The target is a DsbA family protein from Streptomyces.

Target sequence: MSDSTPAAPVVLDIWCDLECPDCHQALSDVRAVRARYGDRVEIRLRHFPLEKHKHAYAAAQAAEEATAQGQDWPYIEALLARTADLGRTGEPVLLDVARELDLDAEEFDTALIDGRHLLIVDADQAEGKAIGVTAT

Starting nanobody, numbered sequentially rather than by an antibody scheme: QVQLQESGGGLVQAGGSLRLSCAASAALSEFLIIGWYRQAPGKERAAAAAAFGDGSTTAADSVKGRFTISRDNAKNTVYLQMNSLKPEDTAVYYCAAVLRRYPRTAYWGQGTQVTVSS

The two are predicted to dock like this:
């Protein structure tokens, strides 16, 4: 008799700077892991904004706002496809992606101004440093 | 649920000092991060200084050498000592924390006003 209760998924943390084009290239690996393991794995994006990337902190906060609005991975994937635009233009790209996904872009702007997600981003970065993350 | 209560804000002349206090309703050992964020009029909220569970601290470049974060574990209280205050330090200062147990949930205090007059 097999136990019909599903096992908790294995959590896979992926440490990313959302302005980094290497993280965009890693999306194919994310998709492959999901295709192979399905619900047996939970992939979590952990924020690691690099100091050299001027807009990475804002992008991390925007991803947390997309999470609050229920659309974390669609937002993350769309934003990672635009890392060159993000580097050149900055915050307008974050709002454009929110609008393209029919998310509440006014709430994105408010969240970036009031910093509601800053602490989560700082906590992720600190944990990444503590476990030896130096680049994404 | 964690509660954070700030105190110690007020009006001070440039060059002066203030000490902010943040009393937490949980032991400081339970926090992954606890620190101070500030928001000046018309500006985005930004980190000022933070303390981490391993005892390390950070401070924003704009306040390095002037602001010092410290803790009293017996009182579950974190302090921000602010010296050599400048008019650009005028802001609402928020205490904020993340618990190790709930690492995706940020707790924020209500804020305390600091005003630095020239």

All structures and effects on binding are computed estimates that have not been tested experimentally.

Step 1 introduces A96L and R104H into the binder's CDR3. Ala96 rests against target Leu119, while Arg104 forms salt bridges with target Glu64 and Asp124. The variant is much less likely to bind, by the model. No reliable pose emerges, so the contacts cannot show which mutation is responsible. The starting design remains the template.

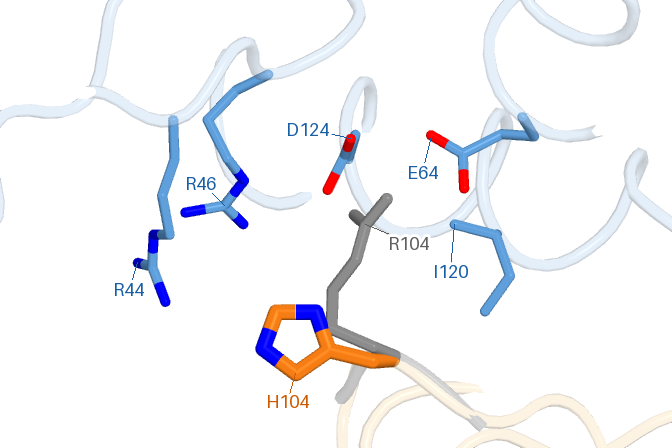
R104H, overlaid on the earlier pose near target Arg46, Glu64 and Asp124, with the old side chain gray, the new one orange and target residues blue. The close-ups each come from a single predicted structure, whose polar contacts are dashed; a bond that most other predictions lack is treated as absent in the text.

Step 2 combines A97V and R104D in CDR3, replacing an alanine that grazes target Leu119 and the same salt-bridging arginine. The pair is predicted to improve binding and enters the template. Val97 still only grazes Leu119, and Asp104 lies against target Ile120, close to the like charge of Glu64. Binder Arg101 gains a salt bridge to Glu64 and a contact with Ile120, despite nearing target Arg46. This handover between arginines may explain the gain, though neither mutation is tested alone.

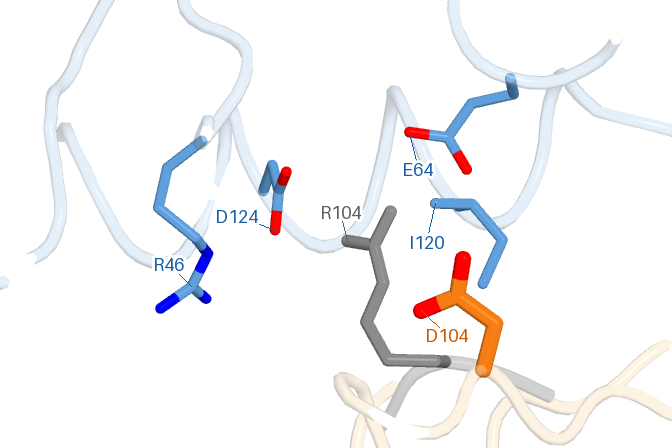
R104D beside target Glu64, Ile120 and Asp124.

Step 3 makes G53S in CDR2 and Y102S in CDR3. Gly53 has no persistent contact, whereas Tyr102 lies against Arg44 and Arg46 on a target strand and hydrogen-bonds to the Leu45 backbone. A large loss of binding is predicted, and the complex cannot be placed reliably. Removing a ring that covers two arginines is a plausible cause, but Ser53 may contribute.

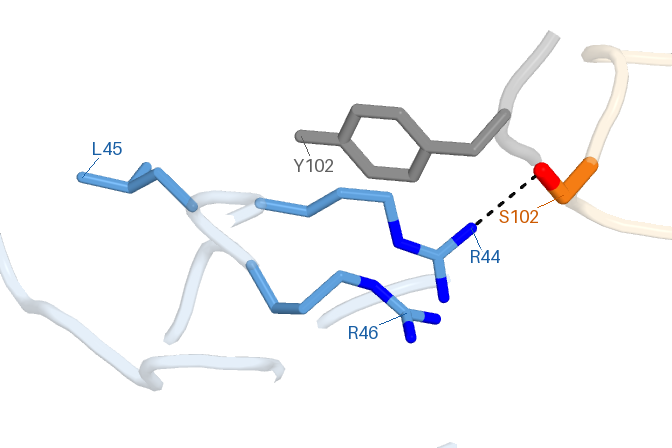
Y102S beside target Arg44, Leu45 and Arg46.

Step 4 pairs F52Y, at a CDR2 residue touching target Ala126, with Y102F, at the tyrosine on the strand. By the model, this variant is more likely to bind, and it becomes the template. Tyr52 keeps the Ala126 contact, and Phe102 keeps both arginines while giving up the hydrogen bond. That bond thus appears dispensable, although the contacts do not explain the gain.

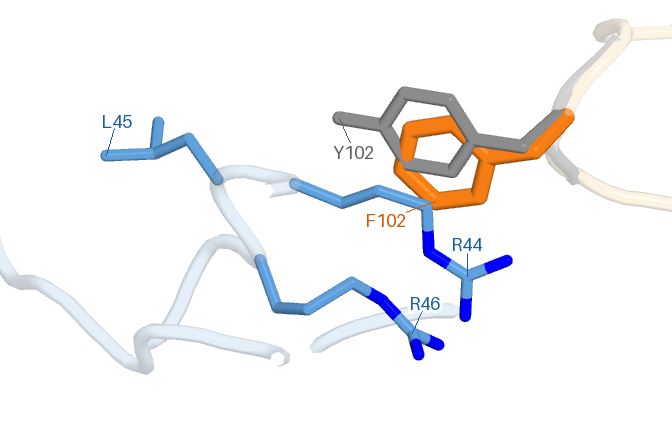
Y102F beside target Arg44, Leu45 and Arg46.

Step 5 applies Y52F and F102L to the rings that meet target Ala126 and the two strand arginines, respectively. Predicted binding falls sharply, with no dependable pose. Since earlier templates tolerate Phe52, suspicion falls on Leu102, which lacks a flat aromatic face for arginine to stack against.

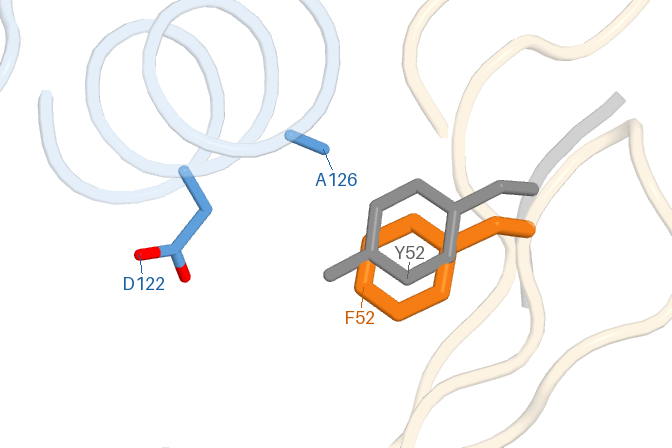
Y52F near target Asp122 and Ala126.

Step 6 tests I33E in CDR1, where the isoleucine contacts Leu119, Asp122 and Ala123 on a target helix. The mutation is predicted to impair binding severely. Glu33 retains Leu119 and hydrogen-bonds to the Ala123 backbone, but places a negative charge beside Asp122. Repulsion there probably contributes, as may the loss of binder Arg101's contacts with Glu64 and Ile120.

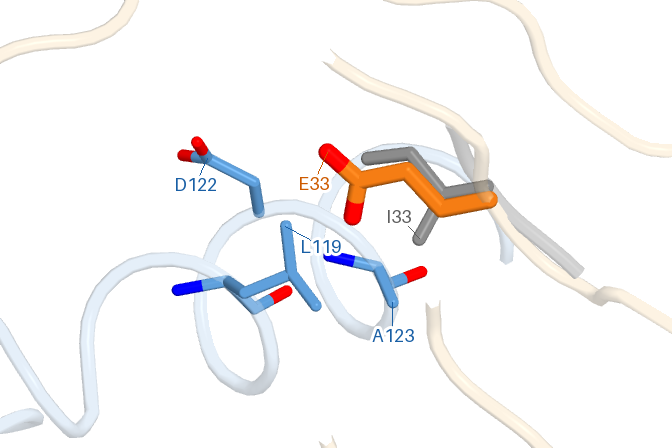
I33E beside target Leu119, Asp122 and Ala123.

Step 7 joins I33R, at the same helix-facing isoleucine, with V97Y, at the valine that brushes target Leu119. The model makes this variant far less likely to bind. The pose shifts, carrying Arg33 to target Leu112 and Ile113 and leaving Tyr97 without a lasting contact. Either larger side chain could be incompatible with the earlier arrangement.

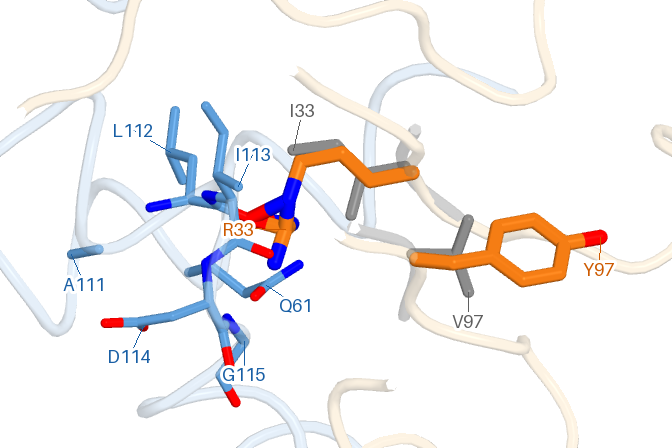
I33R and V97Y, with the old binder overlaid on the new pose near target Leu112, Ile113 and Asp114.

Step 8 introduces D104T, removing the aspartate that sits against target Ile120 and near Glu64. Predicted binding is strongly impaired. Thr104 hardly reaches Ile120, binder Val98 moves from Ile120 to Ala123, and binder Arg101 loses its salt bridge to Glu64. Asp104 may therefore help position Arg101, a benefit that would outweigh repulsion from Glu64.

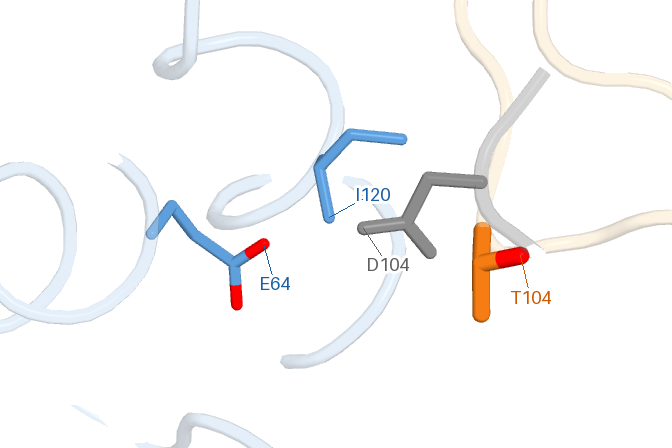
D104T beside target Glu64 and Ile120.

Step 9 combines G35Q, at a CDR1 glycine with no regular target contact, and Y52F, at the ring on target Ala126. The variant is much less likely to bind, by the model, and yields no trustworthy pose. With Phe52 previously tolerated, crowding by Gln35 is the likelier explanation, though it is not isolated.

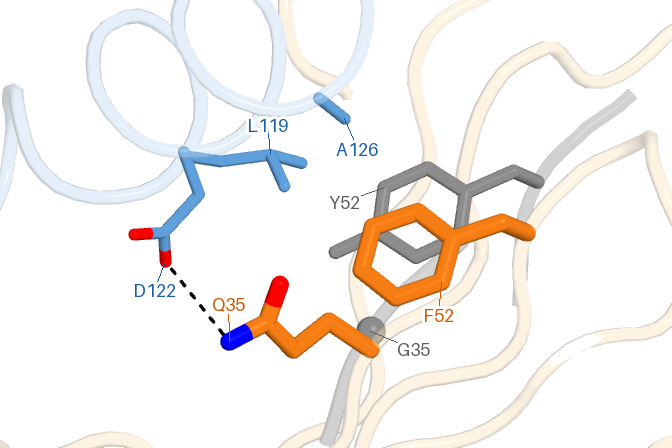
Y52F and G35Q near target Leu119, Asp122 and Ala126.

Step 10 makes I33H, again at the residue facing target Leu119, Asp122 and Ala123. The prediction is a large drop in binding. His33 keeps those contacts, but binder Arg101 loses Glu64 and Ile120, and binder Arg100 approaches the like charges of target Arg44 and Arg46. The bulky ring may alter the fit enough to displace CDR3.

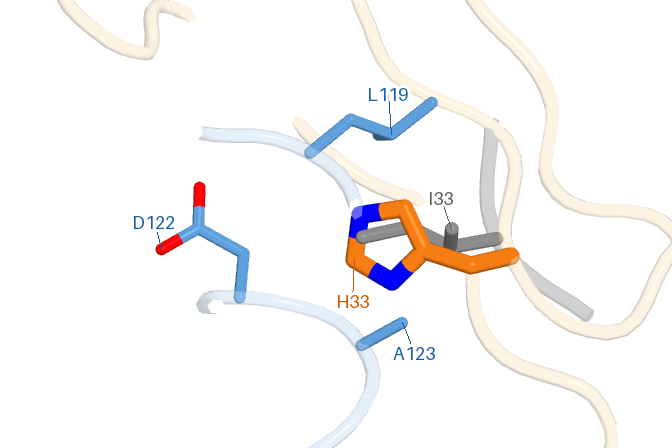
I33H beside target Leu119, Asp122 and Ala123.

Step 11 reverses a CDR3 charge with R101E. Arg101 forms salt bridges with target Glu64 and Asp124 and touches Ile120. Binding is predicted to suffer greatly. Glu101 makes no stable contact, binder Phe102 leaves the strand arginines, and binder Ala106 replaces Val98 on Ile120. The acidic patch probably repels glutamate, releasing this part of the loop.

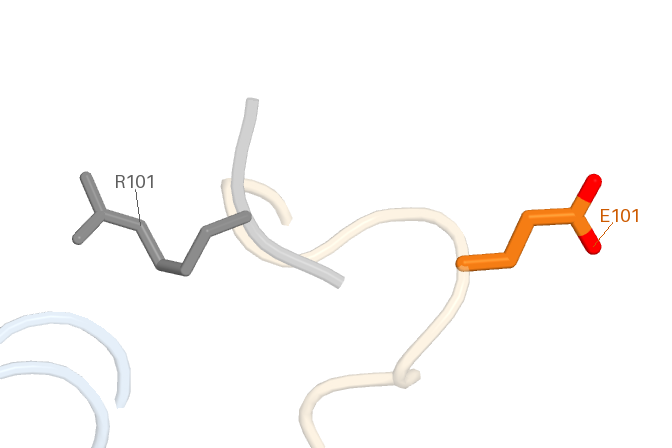
R101E, with the old binder overlaid on the new pose.

Step 12 tests I33A, shortening the side chain that meets target Leu119, Asp122 and Ala123. This mutation is predicted to improve binding greatly and is carried into the template. Ala33 touches only Leu119, while binder Tyr52 extends its contact to Asp122 and Ala123. Binder Ala96 loses Leu119, but framework Trp108 gains a hydrogen bond to the target's Arg116 backbone. A small residue apparently lets the tyrosine settle against the helix, consistent with the losses predicted for the larger replacements.

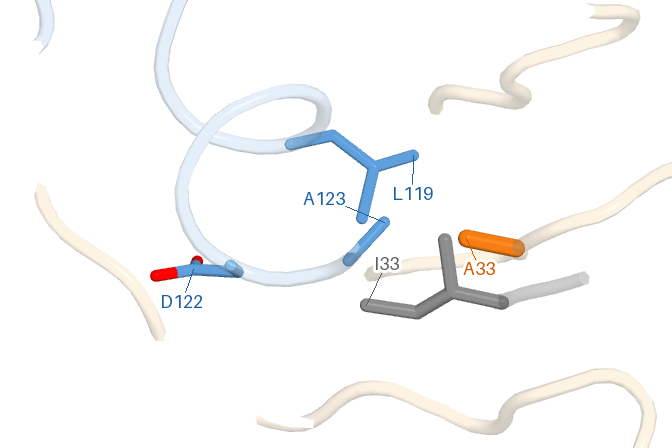
I33A beside target Leu119, Asp122 and Ala123.

Step 13 pairs G35V with Y52W. Gly35 now skims target Leu119, and Tyr52 covers Asp122, Ala123 and Ala126. By the model, binding becomes far less likely. Val35 contacts Leu119 as Ala33 loses it, Trp52 retains only Ala126, and framework Glu44 and Arg45 lose their contacts with target Ile113. Added bulk at either position may prevent close seating on the helix.

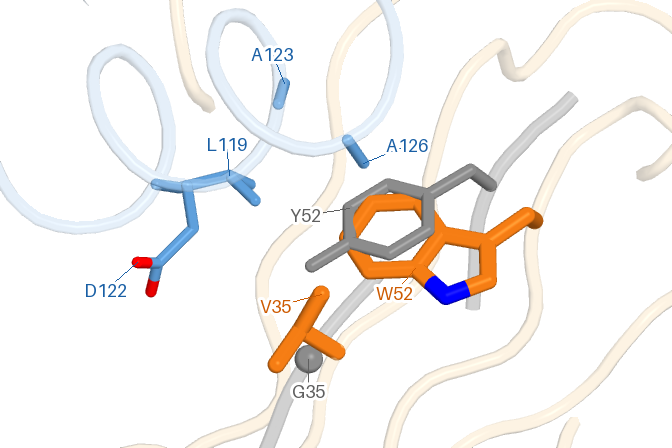
Y52W and G35V beside target Leu119, Asp122, Ala123 and Ala126.

Step 14 introduces G35S alone, at the glycine bordering target Leu119. It is predicted to impair binding heavily, and no credible pose is found. As with glutamine and valine, there may be too little room for a side chain, or the binder may need glycine's backbone flexibility.

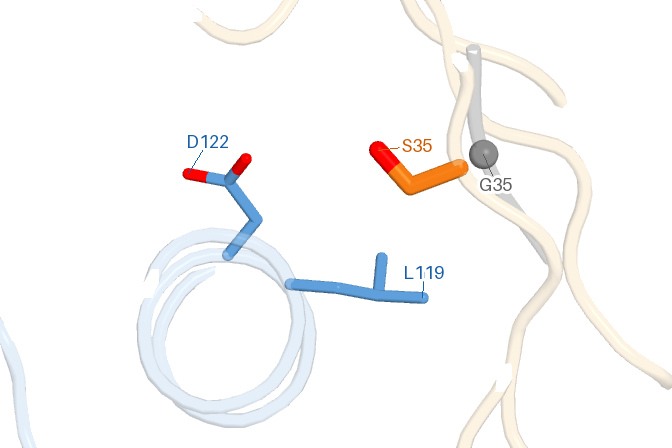
G35S, overlaid on the earlier pose near target Leu119 and Asp122.

Step 15 repeats R101E in the Ala33 template, where the arginine still engages target Glu64, Asp124 and Ile120. The variant is less likely to bind, by the model, although the penalty is smaller than in step 11. Glu101 again finds no partner and Phe102 leaves the strand, supporting the inference that Arg101 anchors the loop.

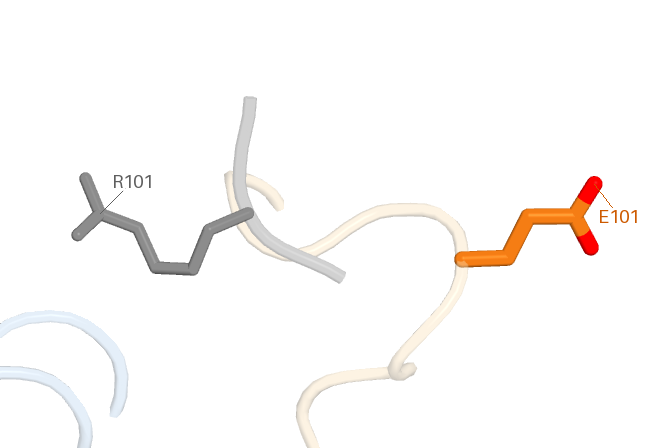
R101E in the Ala33 template, with the old binder overlaid on the new pose.

Step 16 revisits D104T, with the aspartate still against target Ile120 and near Glu64. Predicted binding declines, though less steeply than in step 8. Thr104 makes only marginal contact with Ile120, and binder Arg101 loses both Glu64 and Ile120, again suggesting that Asp104 supports the arginine.

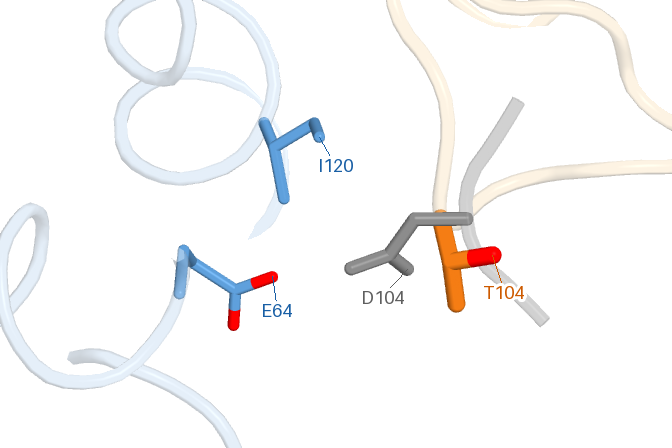
D104T in the Ala33 template, beside target Glu64 and Ile120.

The best design is the template from step 12, carrying I33A, F52Y, A97V, Y102F and R104D. Its modeled interface is confident, and it is predicted to be far more likely to bind than the starting nanobody.

Final sequence: QVQLQESGGGLVQAGGSLRLSCAASAALSEFLAIGWYRQAPGKERAAAAAAYGDGSTTAADSVKGRFTISRDNAKNTVYLQMNSLKPEDTAVYYCAVVLRRFPDTAYWGQGTQVTVSS

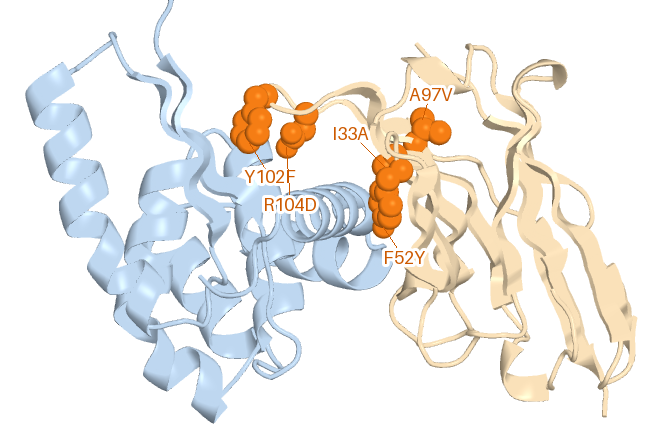
The final complex, with the target pale blue, the binder pale orange and side chains that differ from the start as orange spheres.

The predictions favor a binder that fits closely against the target helix from Leu119 to Ala126, with small residues at binder positions 33 and 35 (alanine and glycine), tyrosine at 52, and Val98 against Leu119 and Ile120. In CDR3, they favor arginine at 101 for target Glu64 and Asp124, aspartate at 104 as its apparent support, and an aromatic ring at 102 for target Arg44 and Arg46. Binder framework residues Tyr37, Gln39, Glu44, Arg45 and Trp108 supply further contacts between target Ile113 and Asp122, but no step varies them.

The model disfavors bulky or charged residues at 33, every tested replacement of Gly35, glutamate at 101 and threonine at 104. Nonaromatic residues at 102 and tryptophan at 52 also look unfavorable, although they are tested only alongside other mutations.